Changes to a minibinder against NADH-quinone oxidoreductase subunit E

Target, bacterial NADH-quinone oxidoreductase subunit E: MSKADLANILSVDAVEEINVWIKKYPSNRKRSAIIPALTIAQEELGYLATKTMDAVADYLEIPHIAAYEVATFYSMFALEPQGKHVISLCTNVSCMLAGSEELKQWFHDELGITPGETSDDGRITLKEVECLAACGGAPMLEVDKQYHENLDVTKLAHLIKELP

Starting binder, 85 residues: GYFSLEEQIEMRHRRMAIQVREYIRNSEKMKKQYRGKEVEDDDGNIVSASELLRIRFRRRMRKMLAEAEEQGNEEVVRILRDYLQ

Predicted structure:
Amino acid sequence: MSKADLANILSVDAVEEINVWIKKYPSNRKRSAIIPALTIAQEELGYLATKTMDAVADYLEIPHIAAYEVATFYSMFALEPQGKHVISLCTNVSCMLAGSEELKQWFHDELGITPGETSDDGRITLKEVECLAACGGAPMLEVDKQYHENLDVTKLAHLIKELP
Amino acid sequence: GYFSLEEQIEMRHRRMAIQVREYIRNSEKMKKQYRGKEVEDDDGNIVSASELLRIRFRRRMRKMLAEAEEQGNEEVVRILRDYLQ
């Protein structure tokens, strides 16, 4: 894949943002920009397709396999198309004790998905996260950057039904 | 909120378990997406991308397993032993 492929995949603004990151490193250390480059690409495209990772790796002059390893290891990267709504279910100790496993079971039973999966209708991608706001609000989840607290399966069913 | 030392340890162990499950899921997705493709390895040989990824992902997972055993993180140990079996 040629270097021109990145400019055909990302907007001019995204490529310029990647260049700002590359300039922060010595010319022999372009690989240090791999995480911000993949982040910028994902923010624009919604996930990291194989051709996207290859183009970013080529642009940074690193082996493709190195980009694959980074994209696999860090949990903020999405390797498949995401659903219309991304739901992050907190399963830390406080949420687990307050019933997050029942919510996780609801997603499996009613939508056929477990963490990492997208529902068949393409509406919902479920993720598992550690909740940073552990006091008082468990069990909780985030839908498209909006928190929902003190959930049970009845409230969850209503919440999902009301999503467009 | 403040948590006891025991609670802090449990939260760190649980966080690692969540990260390990995500890593396993991502490793399977990546291997599937690159089935049939070839890449250059460190020695310059052209090899199957999915096989090279399998080797590298399993090597990292064995390191994670050894660390989890040392730390007493039984949830991560169970996850990784079941997967690497």
């Amino acid at each position: 894949m040629s270097k021109a492929d990145l400019a055909n995949i990302l907007s001019v603004d995204a490529v310029e943002e990647i260049n700002v990151w590359i300039k922060k490193y010595p010319s022999n250390r372009k690989r240090s920009a791999i995480i911000p480059a993949l982040t910028i690409a994902q923010e624009e495209l919604g996930y990291l397709a194989t051709k996207t990772m290859d183009a970013v790796a080529d642009y940074l002059e690193i082996p493709h396999i190195a980009a694959y390893e980074v994209a696999t290891f860090y949990s903020m990267f999405a390797l498949e198309p995401q659903g219309k709504h991304v739901i992050s279910l907190c399963t830390n100790v406080s949420c687990m004790l307050a019933g997050s496993e029942e919510l996780k079971q609801w997603f499996h039973d009613e939508l056929g998905i477990t963490p990492g999966e997208t529902s068949d209708d393409g509406r919902i991608t479920l993720k598992e996260v550690e909740c940073l706001a552990a006091c008082g609000g468990a069990p909780m989840l985030e839908v498209d950057k909006q928190y929902h607290e003190n959930l049970d399966v009845t409230k969850l069913a209503h919440l999902i039904k009301e999503l467009p | 909120g403040y948590f006891s030392l025991e609670e802090q340890i449990e939260m760190r162990h649980r966080r690692m378990a969540i990260q390990v499950r995500e890593y396993i899921r991502n490793s399977e997705k990546m291997k599937k997406q690159y089935r049939g493709k070839e890449v250059e390895d460190d020695d310059g040989n052209i090899v199957s991308a999915s096989e090279l990824l399998r080797i590298r992902f399993r090597r990292r997972m064995r390191k994670m397993l050894a660390e989890a055993e040392e730390q007493g993180n039984e949830e991560v140990v169970r996850i990784l032993r079941d997967y690497l079996q």

Binder helix 1 runs from target V93, past E128 to E130, to L79 and T50. Helix 2 lies against the target helix bearing I65, Y68, E69, T72 and F73. All structures and binding effects here are computed, not measured, and may be mistaken. The starting binder is the first running best.

Candidate 1. R14->K, F57->Y and R60->Q. R14 hydrogen-bonds to the target's T91 backbone and pairs with E101, F57 contacts target E69 and T72, and R60 rests against target F73. Predicted binding is far worse than that of the running best. K14 only touches T91, Y57 hydrogen-bonds to T72, and Q60 stays against F73. Binder R25 also loses its salt bridge to target E128, and binder N26 its bond to the T72 backbone. The combined polar losses may be responsible.

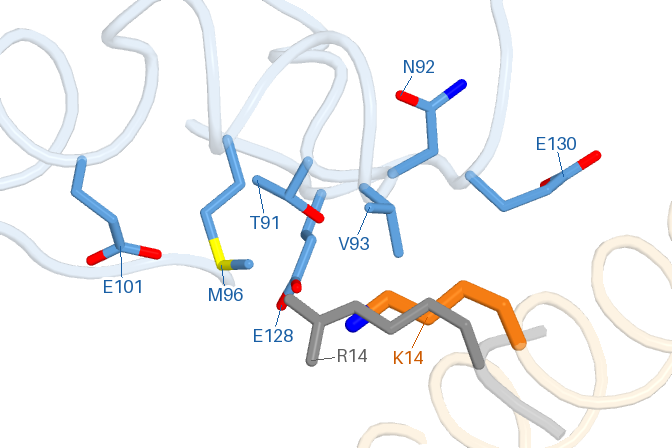
R14->K near target T91, N92, V93 and E101, with the old side chain gray, the new one orange and target residues blue. Dashes in these pictures mark polar contacts in a single prediction; the text counts only contacts that most of the models share.

Candidate 2. E22->N and R56->A. E22 touches target S75, while R56 lies along target I65 and forms a salt bridge with E69. My prediction is that the pair greatly weakens binding. N22 adds a hydrogen bond to the target's E128 backbone, but A56 hardly reaches I65 or E69. Losing arginine's reach and charge seems the likelier cause.

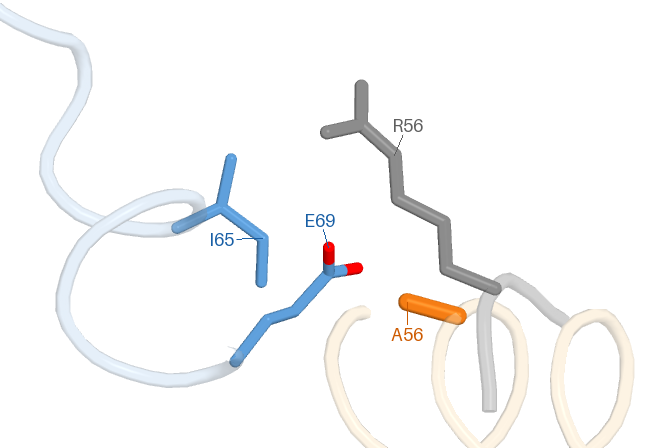
R56->A beside target I65 and E69.

Candidate 3. R15->A, I18->V and K29->I, all in helix 1. R15 touches target E130, I18 covers target E128 to E130, and K29 pairs with target E80 and bonds to the G116 backbone. One would expect this variant to bind more tightly, and it becomes the running best. A15 still meets E130, V18 meets E128, and I29 touches E80 without the polar links. Binder Y34 gains a hydrogen bond to target D54, while binder R14 loses E101. The contacts do not readily explain the gain.

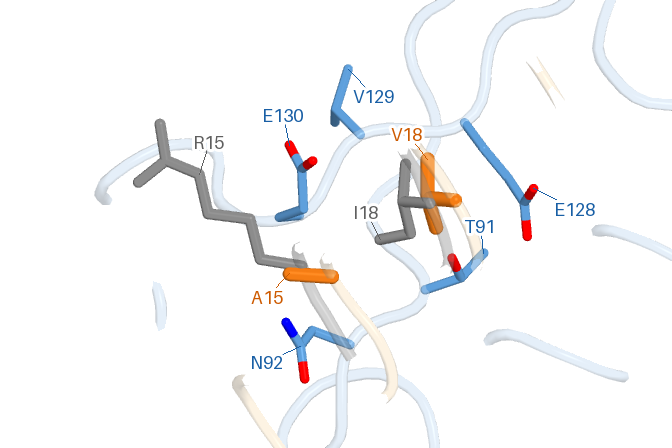
I18->V and R15->A facing target E128, V129 and E130.

Candidate 4. E22->N and K37->R. E22 sits against target S75, and K37, in a loop, grazes target T50. Affinity probably rises above the running best, so both changes carry forward. N22 keeps S75, R37 hydrogen-bonds to T50, and binder R14 regains target E101. Removing a negative charge near target E128 may help, as may the new bond. This also points to R56->A as the problem in candidate 2.

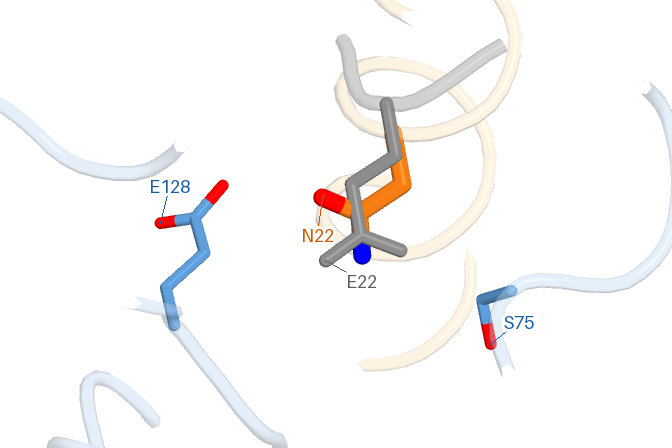
E22->N beside target S75 and E128.

Candidate 5. Q33->N and Y34->L. Q33 touches target T50 and bonds to the L79 backbone; Y34 contacts target T50 and Y68, hydrogen-bonding to the latter. Carrying both changes, the binder is predicted to bind better and becomes the running best. N33 keeps the backbone bond, L34 keeps the packing, and binder K32 gains a salt bridge to target E80. The tyrosine hydroxyl appears dispensable, and the shorter pair may fit more comfortably.

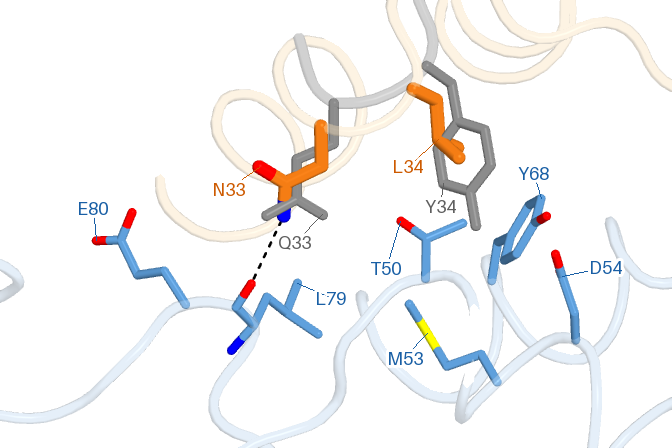
Y34->L and Q33->N near target T50, Y68, L79 and E80.

Candidate 6. N33->I and F57->A. N33 bonds to the target's L79 backbone, and F57 leans against target E69 and T72. The computed effect on binding is about nil, and the running best stays. I33 touches L79 without the bond, A57 has no lasting contact, and the salt bridge from binder K32 disappears. Binder L53 and R56 now pack against E69, perhaps covering for the missing ring.

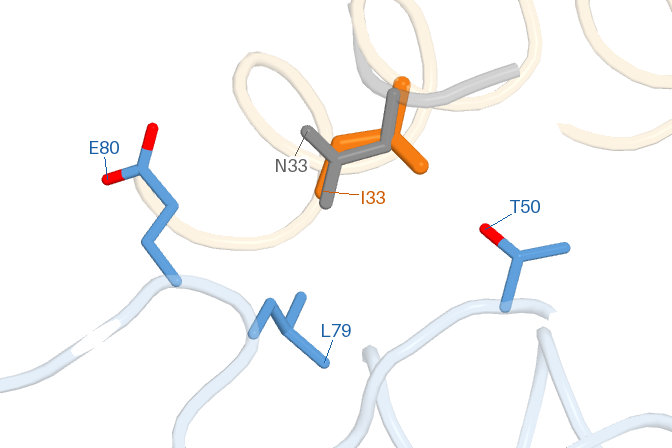
N33->I near target T50, L79 and E80.

Candidate 7. L34->H and L52->F. L34 contacts target T50 and Y68, and L52 contacts target I65. Predicted binding is on par with the running best, which stays. Both rings keep these partners without finding new ones, which may be why the extra bulk adds nothing.

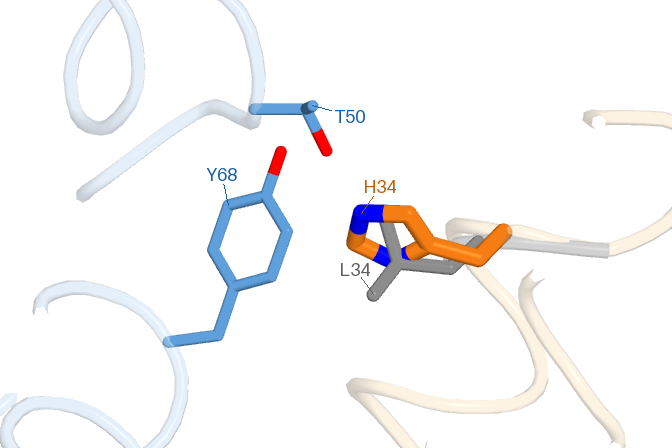
L34->H beside target T50 and Y68.

Candidate 8. R25->Q and N26->V. R25 bonds to the target's P115 backbone and pairs with E128; N26 bonds to the target's T72 backbone and touches L79. My guess is that these changes weaken binding, and they are dropped. Q25 keeps the P115 bond but has no charge for E128, and V26 keeps its packing but has no side-chain donor for T72. Either loss could contribute.

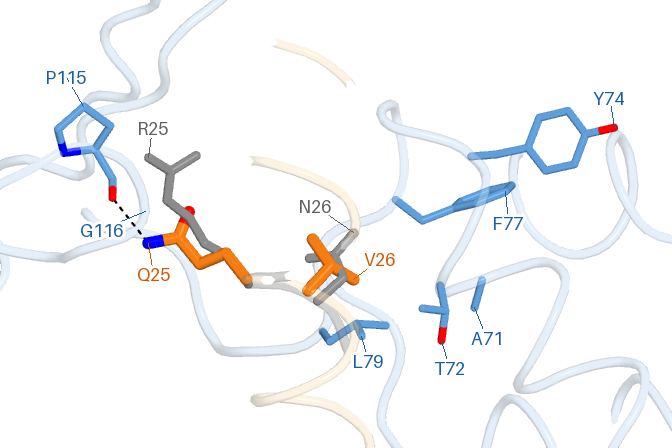
N26->V and R25->Q near target T72, L79, P115 and G116.

Candidate 9. N26->Y and R60->I. N26 supplies the bond to the target's T72 backbone, and R60 touches target F73. One would expect about equally tight binding, so the running best stays. Y26 gives up the bond but spreads across target T72, S75 and L79, while I60 loses steady contact. Wider packing may compensate at position 26, and R60 looks nonessential here.

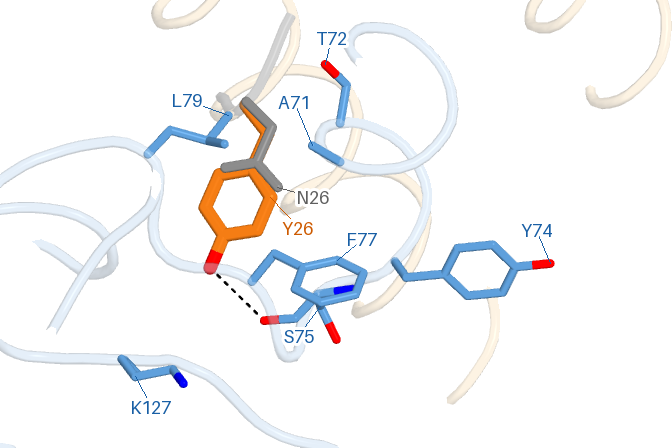
N26->Y near target T72, S75 and L79.

Candidate 10. R25->K, L34->F and L53->V. R25 engages target P115 and E128, L34 meets target T50 and Y68, and L53 meets target I65 and Y68. Affinity probably sinks far below the running best. K25 stays positive yet touches only target G116, V53 loses Y68, and F34 keeps leucine's partners. Shorter reach at 25 and 53 is a plausible cause, though no change is isolated.

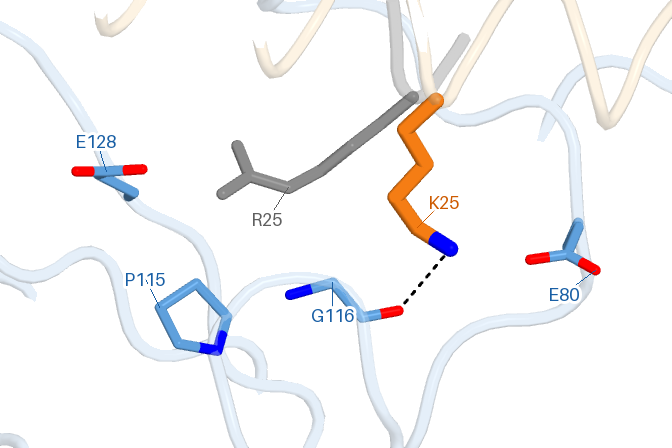
R25->K near target P115, G116 and E128.

Candidate 11. E10->M and A15->V. E10 touches target V93, and A15 touches target E130. With these changes, modelled binding is essentially unaltered, and neither is kept. M10 only brushes V93, and V15 still meets E130. This end of the helix seems to gain little from more hydrophobic side chains.

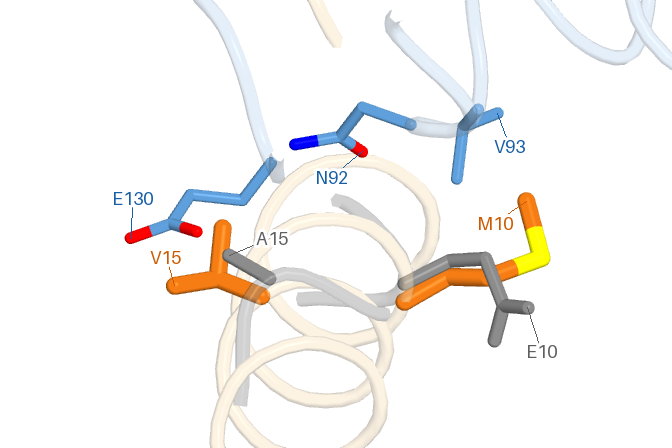
A15->V and E10->M near target N92, V93 and E130.

Candidate 12. N33->V and L53->G. N33 bonds to the target's L79 backbone, and L53 rests against target I65 and Y68. The predicted effect on binding is unfavorable. V33 touches target T50 instead, and G53 scarcely reaches I65. Since candidate 6 tolerates losing the N33 bond, I suspect the glycine, which removes hydrophobic packing and tends to loosen helices.

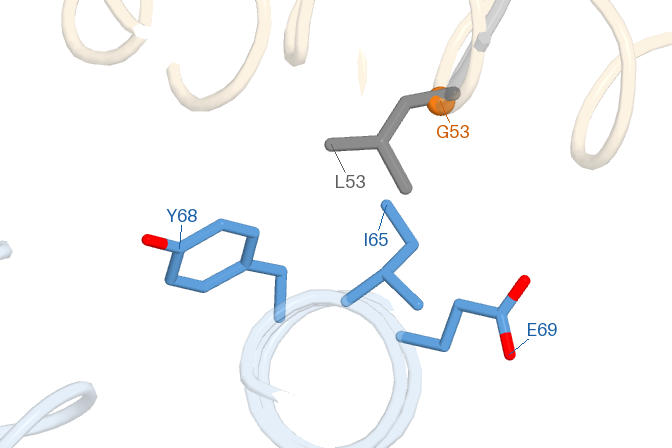
L53->G beside target I65, Y68 and E69.

Candidate 13. R37->L and F57->H. R37 now touches target T50 and pairs with D54, while F57 contacts target E69 and T72. Computed binding is comparable to that of the running best, which stays. L37 only skims T50, and H57 keeps T72 alone. New contacts from binder V39 to target Y68 and binder L53 to target E69 may offset these losses.

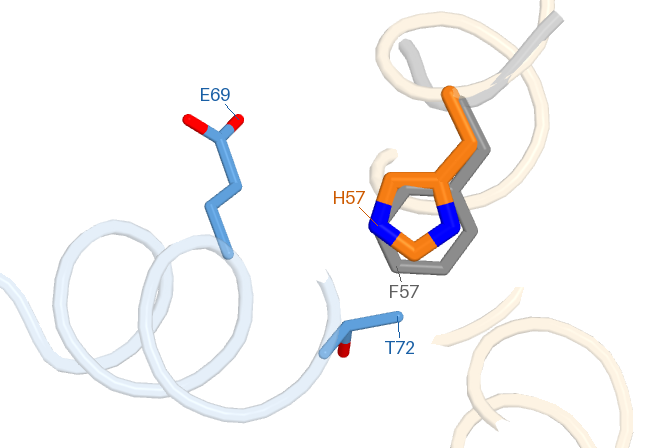
F57->H beside target E69 and T72.

Candidate 14. N22->E, L34->F and F57->H. N22 touches target S75 and bonds to the E128 backbone, L34 meets target T50 and Y68, and F57 meets target E69 and T72. I predict that this set greatly weakens binding. E22 loses the backbone bond and brings negative charge near E128, which also loses its salt bridge with binder R25. H57, tolerated in candidate 13, again keeps T72. Position 22 is the natural suspect, but F34 also appears in candidate 10 and cannot be cleared, despite keeping its contacts.

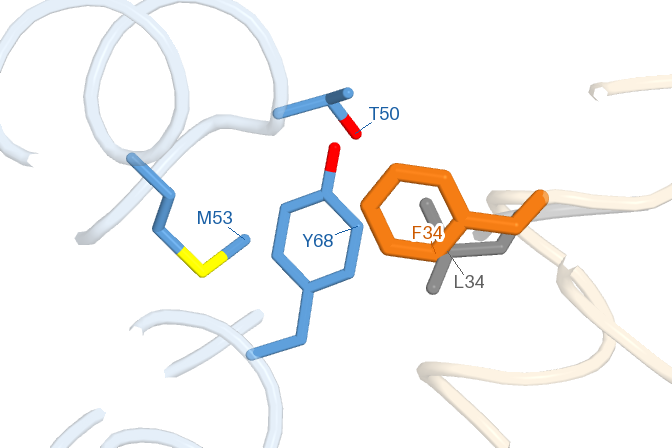
L34->F near target T50, M53 and Y68.

Candidate 15. R14->K and F57->Y. R14 bonds to the target's T91 backbone and touches N92 and V93; F57 contacts target E69 and T72. One would expect binding about as tight as that of the running best, which stays. K14 keeps only N92, Y57 hydrogen-bonds to T72, and binder R25 again loses target E128. That bridge is therefore apparently not essential. The contrast with candidate 1 could reflect R60->Q there or the changes adopted since.

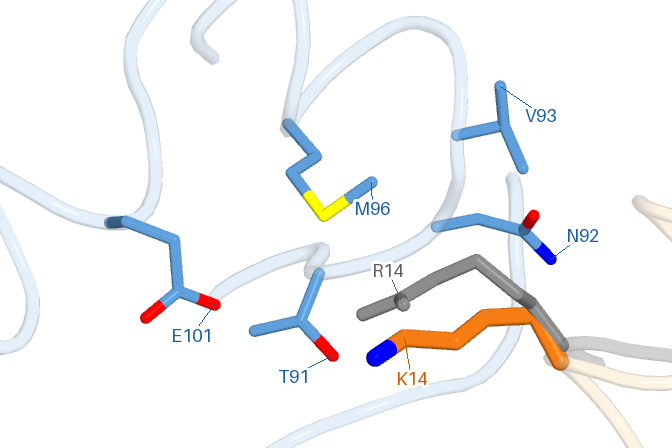
R14->K near target T91, N92, V93 and E101.

The overall best is candidate 5, predicted to bind far better than the start, with a confidently modelled interface. It carries R15->A, I18->V, E22->N, K29->I, Q33->N, Y34->L and K37->R.

Final binder: GYFSLEEQIEMRHRAMAVQVRNYIRNSEIMKKNLRGREVEDDDGNIVSASELLRIRFRRRMRKMLAEAEEQGNEEVVRILRDYLQ

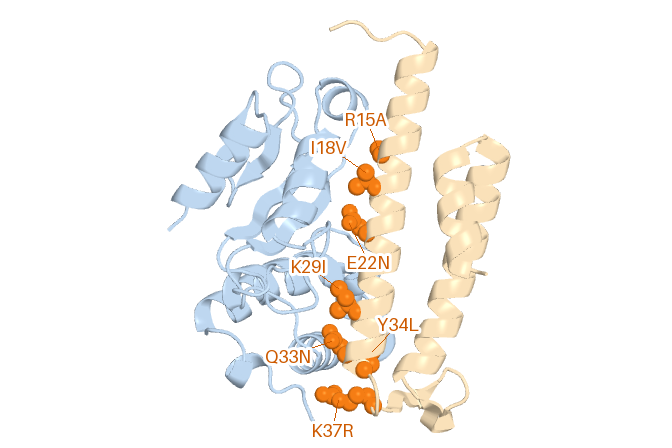
The final complex, with the target pale blue, the binder pale orange and side chains that differ from the start as orange spheres.

The predictions favor a binder that combines long arginines at acidic target residues with hydrophobic packing around target I65 and Y68. Since every change comes with others, these preferences are inferences. On helix 2, they favor R56 reaching target E69 and a full-sized leucine at 53. On helix 1, they favor R25 reaching target P115 and E128, with neutral N22 bonding to the E128 backbone. Binder position 26 seems to need either asparagine's bond to target T72 or the broad contact of tyrosine.

Compact side chains suit binder positions 15, 18, 29, 33 and 34, while positions 10, 37, 52 and 57 appear tolerant. Positions 14 and 60 accept substitution in some settings only. The predictions argue against shortening R25, L53 or R56, against glutamate at 22 and, more tentatively, against phenylalanine at 34.